Seeing what side chains do in a nanobody against a Halobacillus lipoprotein

The target is the small peptidoglycan-associated lipoprotein from Halobacillus.

Target sequence: MKKTYFWYVLVLLFILTGCTSGQQSLPLPERDGDFHFQAFVEEVPKEGEADPEYERMYDLVAKMQANEAIDLTQVDVQVKKEAPIQAHGEEIVRFPTYLVLDREGIVLKTTKLDEIEEFIDHAGTKD

Starting nanobody, numbered sequentially along the chain: EVQLVESGGGLVKPGGSLRLSCAASGFKFGLYSMAWFRQAPGKEREFVSAILGNGNTDYADSVKGRFTISRDNAKNSLYLQMNSLRAEDTAVYYCAAFIFSNIELIRVGEGVWGQGTLVTVSS

Predicted starting complex, target first:
């Protein structure tokens, strides 16, 4: 009995402090010029359900990949949870929220895909 | 445009083997999580296997130990090696691509789908 309680305590401590439970967002890229894209959404449409915002998000990820000025190296979508979502020192409180990340941190945080498209269209421009 | 094209389906006897391929175009293949689904006549589409962007794999219980998923990012190709085939493996097999790294979202979420390749396991 005492050994069983000890293992429960170790498992609970590992879960509370564990490497596998703490990340709610993508890590930052390791190299200059690399980008990650992450979406936080209220829900993901079931297979076959129409969702124009979700479809546009996929189109913009593809557009981002096609832009030679953007080396997109990771993407992810996370669904809203009852617990607050934390990403790189910011709380995600609106859904959808879209992040573009570079080695230094959040380059863009927005609820609007239009702003993601503007980022893509202006990437690599000078002046 | 993102496109997925499956190939390698056909007729095979029970106990046989088959290798499916999925050719991807219009995106950087290594960025996506990839999966195989299947749909038998009169049934809902079901998850078969996934290989995540980080290389981690997952399998439906019904295919564990018999099927092996793999990918070749240099060739933009996804594969499913199917061994010890059974009559209940008869289905149209679909390749799918997702921007999720979460297996629970892959099993239920919308992604990009191929048109399918038919596998028939029959005597």
């Amino acid at each position: 009995m005492k050994k069983t309680y000890f293992w429960y305590v170790l498992v609970l401590l590992f879960i509370l402090t564990g490497c596998t439970s703490g990340q709610q967002s993508l890590p930052l890229p390791e190299r200059d010029g690399d980008f990650h894209f992450q979406a936080f959404v209220e829900e993901v449409p079931k297979e076959g359900e129409a969702d124009p915002e979700y479809e546009r998000m996929y189109d913009l990820v593809a557009k981002m990949q096609a832009n030679e000025a953007i080396d997109l190296t990771q993407v992810d979508v996370q669904v809203k949870k009852e617990a607050p979502i934390q990403a790189h020192g910011e709380e995600i409180v609106r859904f959808p929220t879209y992040l573009v990340l570079d080695r230094e941190g959040i380059v863009l945080k927005t609820t609007k895909l239009d702003e993601i498209e503007e980022f893509i269209d202006h990437a690599g421009t000078k002046d | 445009e993102v496109q997925l094209v499956e190939s390698g389906g056909g007729l095979v006897k029970p106990g046989g083997s088959l290798r499916l391929s999925c050719a991807a175009s219009g995106f950087k293949f290594g960025l996506y999580s990839m999966a195989w689904f299947r749909q038998a006549p009169g049934k809902e589409r079901e998850f078969v296997s996934a290989i995540l962007g980080n290389g981690n794999t997952d399998y439906a219980d019904s295919v564990k130990g018999r099927f092996t998923i793999s990918r070749d990012n240099a060739k933009n190709s996804l594969y499913l090696q199917m061994n010890s085939l059974r009559a209940e493996d008869t289905a149209v097999y679909y390749c799918a691509a997702f921007i999720f790294s979460n297996i629970e979202l892959i099993r239920v979420g919308e992604g990009v789908w191929g048109q399918g390749t038919l596998v028939t396991v029959s005597s």

The structures and binding effects described here may be plausible, but all are computed rather than measured.

Does the nanobody edit V108L improve, impair or maintain binding? Prediction: it likely impairs it. V108, in the binder's CDR3 loop, only grazes target P45, K46 and E47. Leucine is one carbon larger and branches farther out, but the mutant cannot be placed reliably on the target, so contacts offer no explanation.

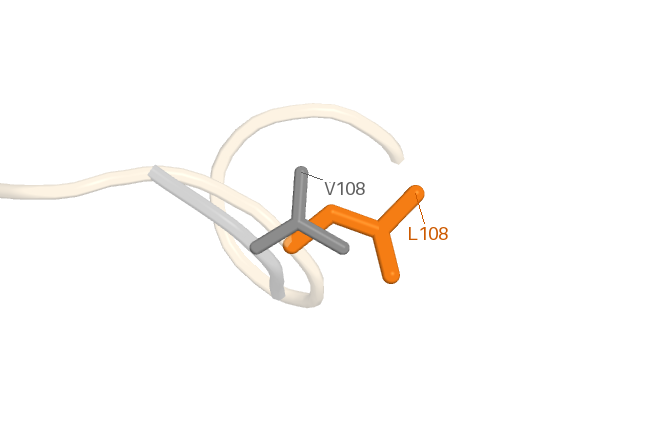
V108L, with no target residue near enough to draw; close-ups show the old side chain in gray, the new in orange and target residues in blue. Only one of the repeated predictions is pictured each time, with dashes for its possible hydrogen bonds; a bond that most other predictions lack is treated as absent in the text.

Is F100T a good or bad idea for binding? Prediction: a good one, with affinity expected to rise. In CDR3, phenylalanine rests against target V44 and V77. Threonine gives up V44 but keeps V77 and hydrogen bonds to its backbone, suggesting that a polar partner is worth more here than bulk. This mutant becomes the current lead.

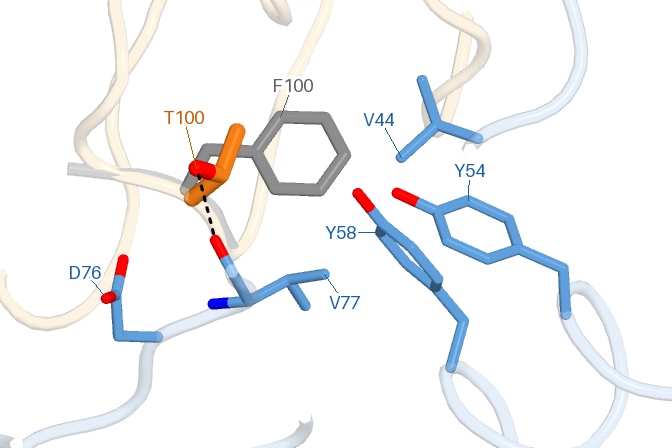
F100T with target V44, Y54, Y58, D76 and V77.

Is binding lower or higher after I99L? Prediction: much higher. This CDR3 isoleucine touches target M57, Y58, V61, V75 and V77. Leucine retains Y58, V61 and V75, along with a hydrogen bond from its backbone to Y58. The shorter contact list does not explain the gain, though leucine's shape may fit this hydrophobic patch with less strain. The edit is carried forward.

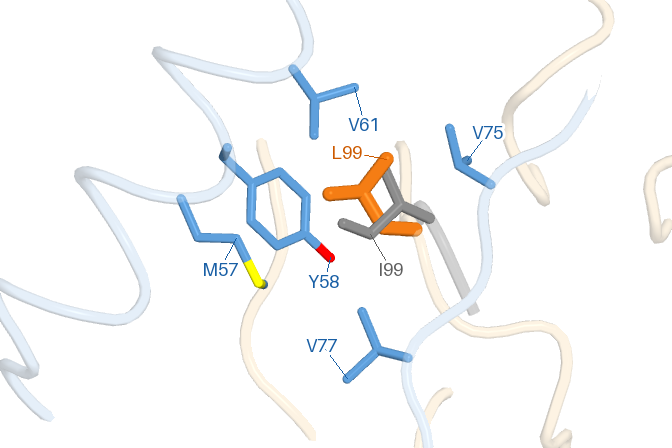
I99L among target M57, Y58, V61, V75 and V77.

Should F27S/F98W improve, impair or maintain binding? Prediction: it likely impairs it severely. F27 in CDR1 only brushes target Q65, as F98 in CDR3 does target Y58, and the mutant has no dependable bound structure. The phenylalanines may support the binder's own loops, but their effects cannot be separated here.

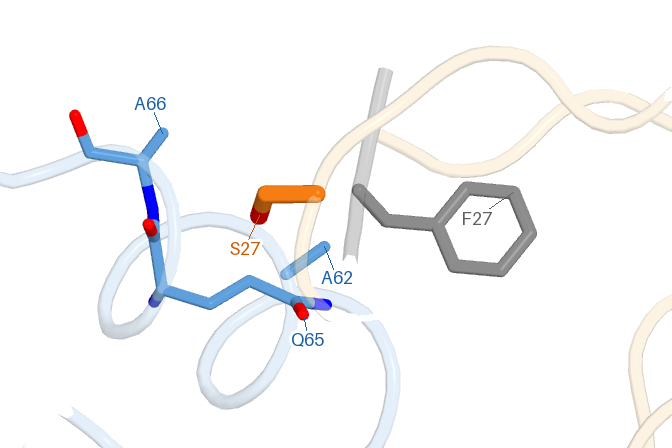
F27S, laid onto the earlier design's pose, near target A62, Q65 and A66.

Is L31T/E110Q a good move or a bad one? Prediction: bad, with a steep drop in modelled binding. L31 in CDR1 lies against target Q65 and the stretch from L72 to V75. Threonine hydrogen bonds to Q65 but packs only against T73. In CDR3, glutamine at 110 keeps the backbone bond with target P45 while trading contact with E47 for Y54. Lost packing at 31 is a plausible cause, though either edit could contribute.

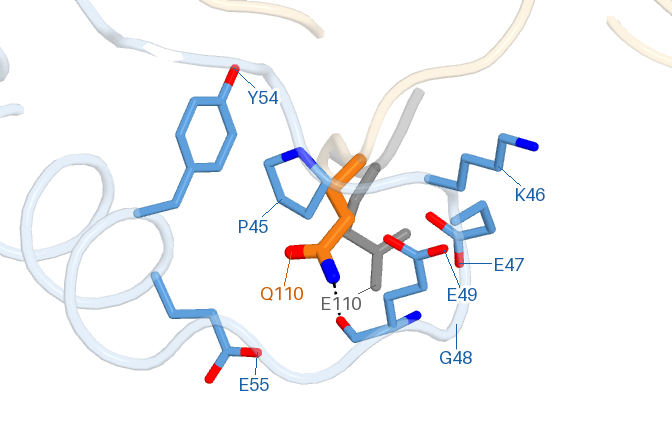
E110Q with target P45, E47, G48, E49 and Y54.

Does Y32V leave binding lower or higher? Prediction: lower. The CDR1 tyrosine hydrogen bonds to target Q65, whereas the short, nonpolar valine finds no steady partner. Binder F27 gains contacts on the target helix, but binder L31 loses target Q74 and V75. Tyrosine may therefore help position the loop as well as supply a bond.

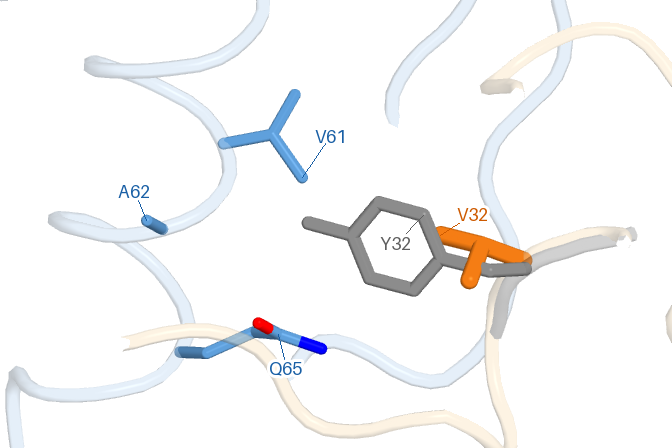
Y32V beside target V61, A62 and Q65.

Will E110R strengthen, weaken or preserve binding? Prediction: it likely strengthens it. The binder's glutamate sits against target P45 and E47, putting like charges close together. Arginine still touches P45, reaches Y54, hydrogen bonds to the E49 backbone and forms a salt bridge with E55. A better match to this acidic part of the target is a reasonable explanation. R110 joins the current lead.

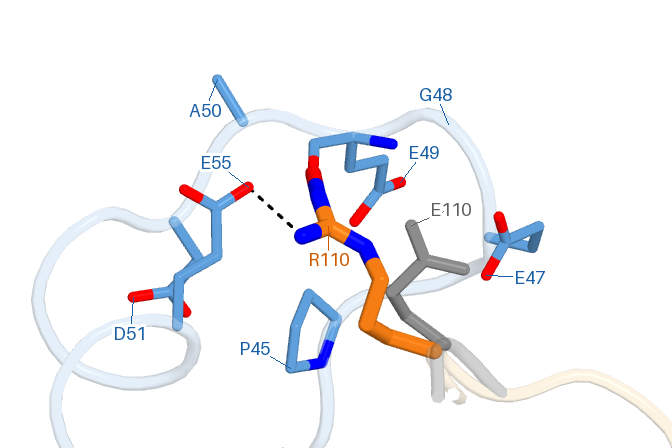
E110R with target P45, E47, E49, D51 and E55.

What about G53Q/R110H, good idea or bad? Prediction: good, as computed affinity rises. In CDR2, glycine has no lasting target contact, while glutamine reaches the backbone of target V75 with a hydrogen bond. Histidine at 110 loses the E55 salt bridge, keeps P45, Y54 and E49, and bonds through its backbone to target Y58. Neither edit can take sole credit, and both are carried forward.

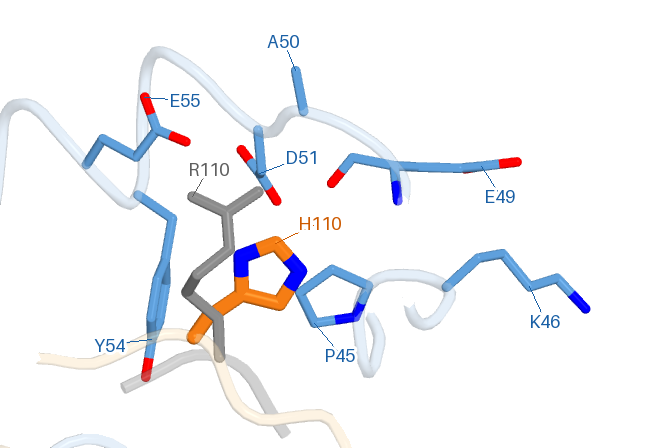
R110H with target P45, E49, Y54 and E55.

Is binding lower or higher with F98V/L99V? Prediction: far lower. Binder position 98 hardly meets target Y58 with either side chain. At 99, valine retains target Y58 and V75 but loses V61 and the backbone bond that leucine now makes with V77. Binder Q53 also loses its bond to target V75. Valine may be too short for the patch, although F98V could share the blame.

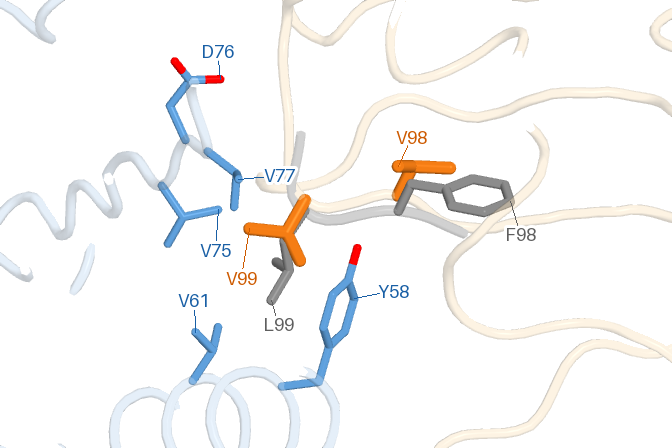
F98V/L99V with target Y58, V61, V75, D76 and V77.

Does V108I help, hurt or maintain binding? Prediction: it likely hurts. In the current lead, V108 nestles against target V44 and E47. Isoleucine replaces that packing with a backbone bond to E47, while binder L105 loses target P45 and binder H110 loses its bond to target E49. Together with V108L, this suggests little room for a larger side chain.

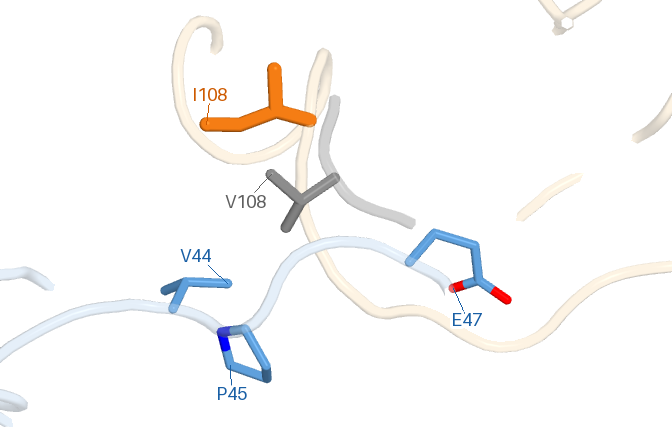
V108I beside target V44, P45 and E47.

Is K28H/L99V a good or bad idea? Prediction: bad, with binding expected to fall sharply. In CDR1, histidine keeps the bond from K28's backbone to target Q65 but loses lysine's bond to the target L72 backbone. V99 reaches target V61 this time, yet again lacks the backbone bond with V77. Two large losses cast suspicion on L99V, though neither isolates it.

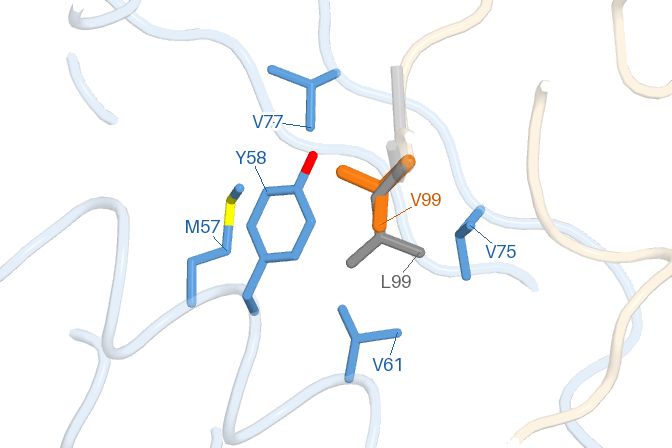
L99V among target M57, Y58, V61, V75 and V77.

Does binding go down or up after L105Y/V108H? Prediction: down. L105 in CDR3 spans target V44, P45, V77 and V79, while tyrosine holds only V44 and V79. Histidine at 108 exchanges valine's packing for a backbone bond with target E47. Both rings may fit less snugly than the aliphatic side chains they replace.

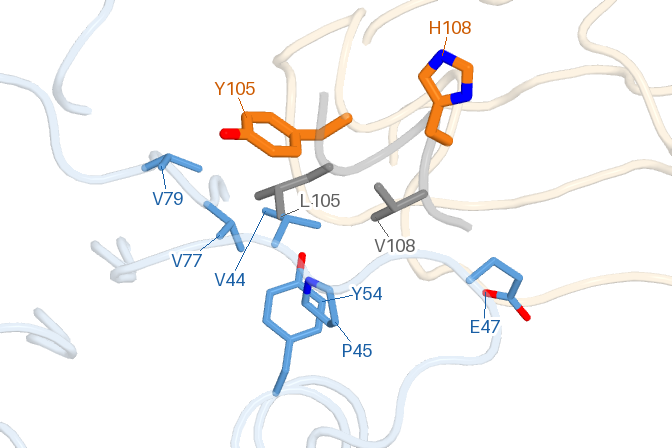
L105Y/V108H with target V44, P45, E47, V77 and V79.

Would T100S improve, impair or maintain binding? Prediction: it likely maintains it. Serine, like threonine, touches target V77 and hydrogen bonds to its backbone, so the hydroxyl seems to matter more than the methyl. Binder L99 loses its backbone bond with V77 at no evident cost, suggesting that this bond alone does not explain the L99V mutants. The current lead keeps T100.

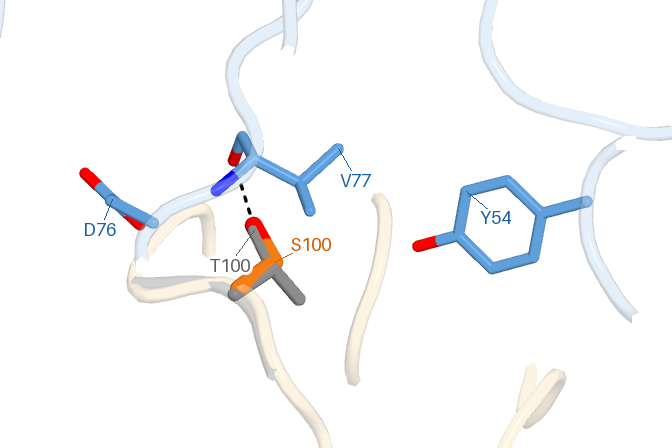
T100S beside target Y54, D76 and V77.

Is L31S/F98D good or bad for binding? Prediction: bad, by a wide margin. Serine removes much of the side chain that covers target Q65 and L72 to V75, and aspartate puts a charge in place of a ring that skims target Y58. No trustworthy pose emerges, so lost packing and a disturbed loop remain only possible reasons.

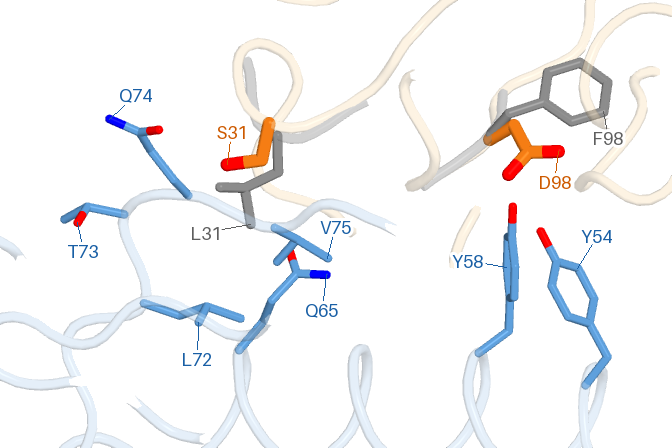
L31S/F98D, laid onto the earlier design's pose, with target Y58, Q65 and L72 to V75.

Is binding lower or higher after H110Y? Prediction: neither, it is essentially the same. Histidine lies against target P45 and Y54 and bonds to E49 and Y58. Tyrosine instead lies against Y54, E55 and Y58, with a backbone bond to P45. The two rings appear to offer comparable fits, and H110 stays.

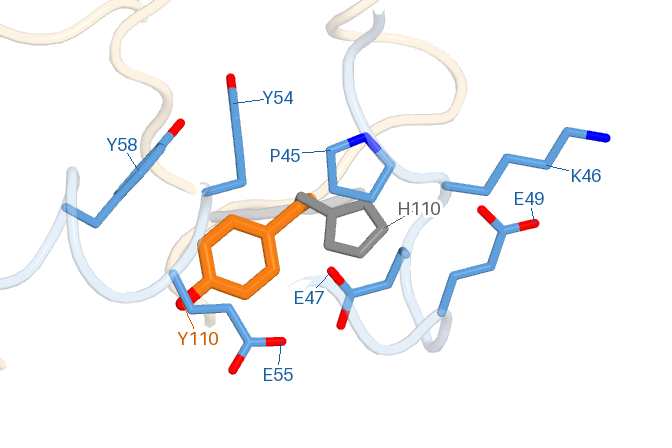
H110Y with target P45, E49, Y54, E55 and Y58.

Does T100I/G111S strengthen, weaken or preserve binding? Prediction: it likely weakens it greatly. Isoleucine touches target V44 and V77, as phenylalanine did, but has no hydroxyl for the V77 backbone. CDR3 position 111 remains marginal, grazing target E47 instead of Y58. The result fits a preference for a hydroxyl at 100, although losing glycine's flexibility could also matter.

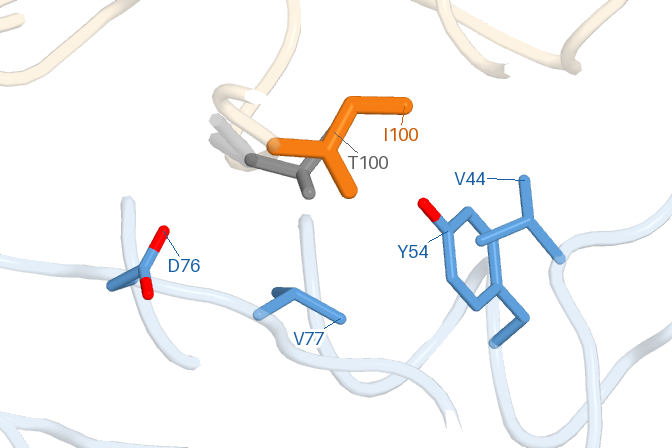
T100I with target V44, Y54, D76 and V77.

Is L105Y on its own a good idea or a bad one? Prediction: a bad one, as modelled binding drops. Tyrosine again keeps target V44 and V79 but gives up leucine's contacts with P45 and V77. Binder H110 also loses its bonds to target E49 and Y58, despite new backbone bonds nearby. Leucine appears to fit this nonpolar surface better, and it stays.

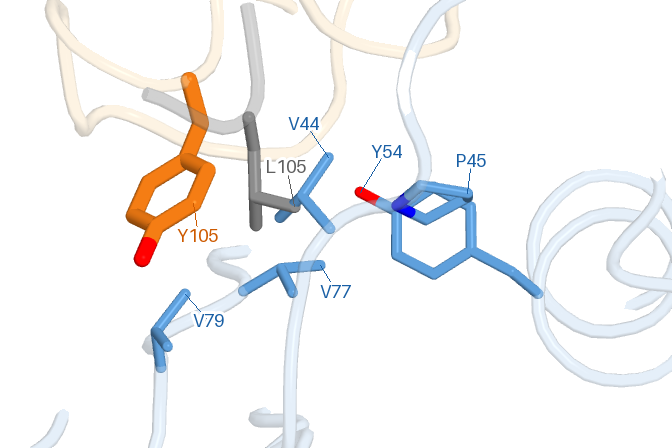
L105Y with target V44, P45, Y54, V77 and V79.

The best design overall carries G53Q/I99L/F100T/E110H. It is predicted to bind far better than the start, and its interface is modelled with confidence.

Final sequence: EVQLVESGGGLVKPGGSLRLSCAASGFKFGLYSMAWFRQAPGKEREFVSAILQNGNTDYADSVKGRFTISRDNAKNSLYLQMNSLRAEDTAVYYCAAFLTSNIELIRVGHGVWGQGTLVTVSS

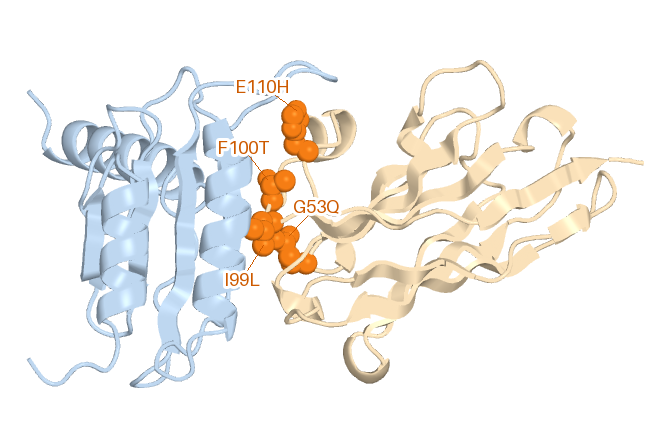
The whole final complex, with the target in pale blue, the binder in pale orange and side chains that differ from the start as orange spheres.

Against this target, the predictions favor a CDR3 that combines well-fitted hydrophobic side chains with hydrogen bonds to the target's backbone. Binder position 99 prefers leucine against target Y58, V61 and V75, and position 100 a small hydroxyl side chain, threonine or serine, for the backbone of target V77. Next door, binder S101 bonds to target D76 and Q78. Leucine at 105 and valine at 108 cover the surface around target V44. At 110, facing an acidic region, arginine outranks glutamate, and histidine and tyrosine serve about equally.

Outside CDR3, the favored design keeps K28, L31 and Y32 around target Q65 and the L72 to V75 stretch, while binder Q53 bonds to the target V75 backbone. Of these, only Y32 is tested alone. The predictions argue against valine at 32, tyrosine at 105, larger side chains at 108 and purely hydrophobic ones at 100. Paired edits also suggest caution about shortening L31 or L99, or replacing F98 just because it makes so little contact with the target.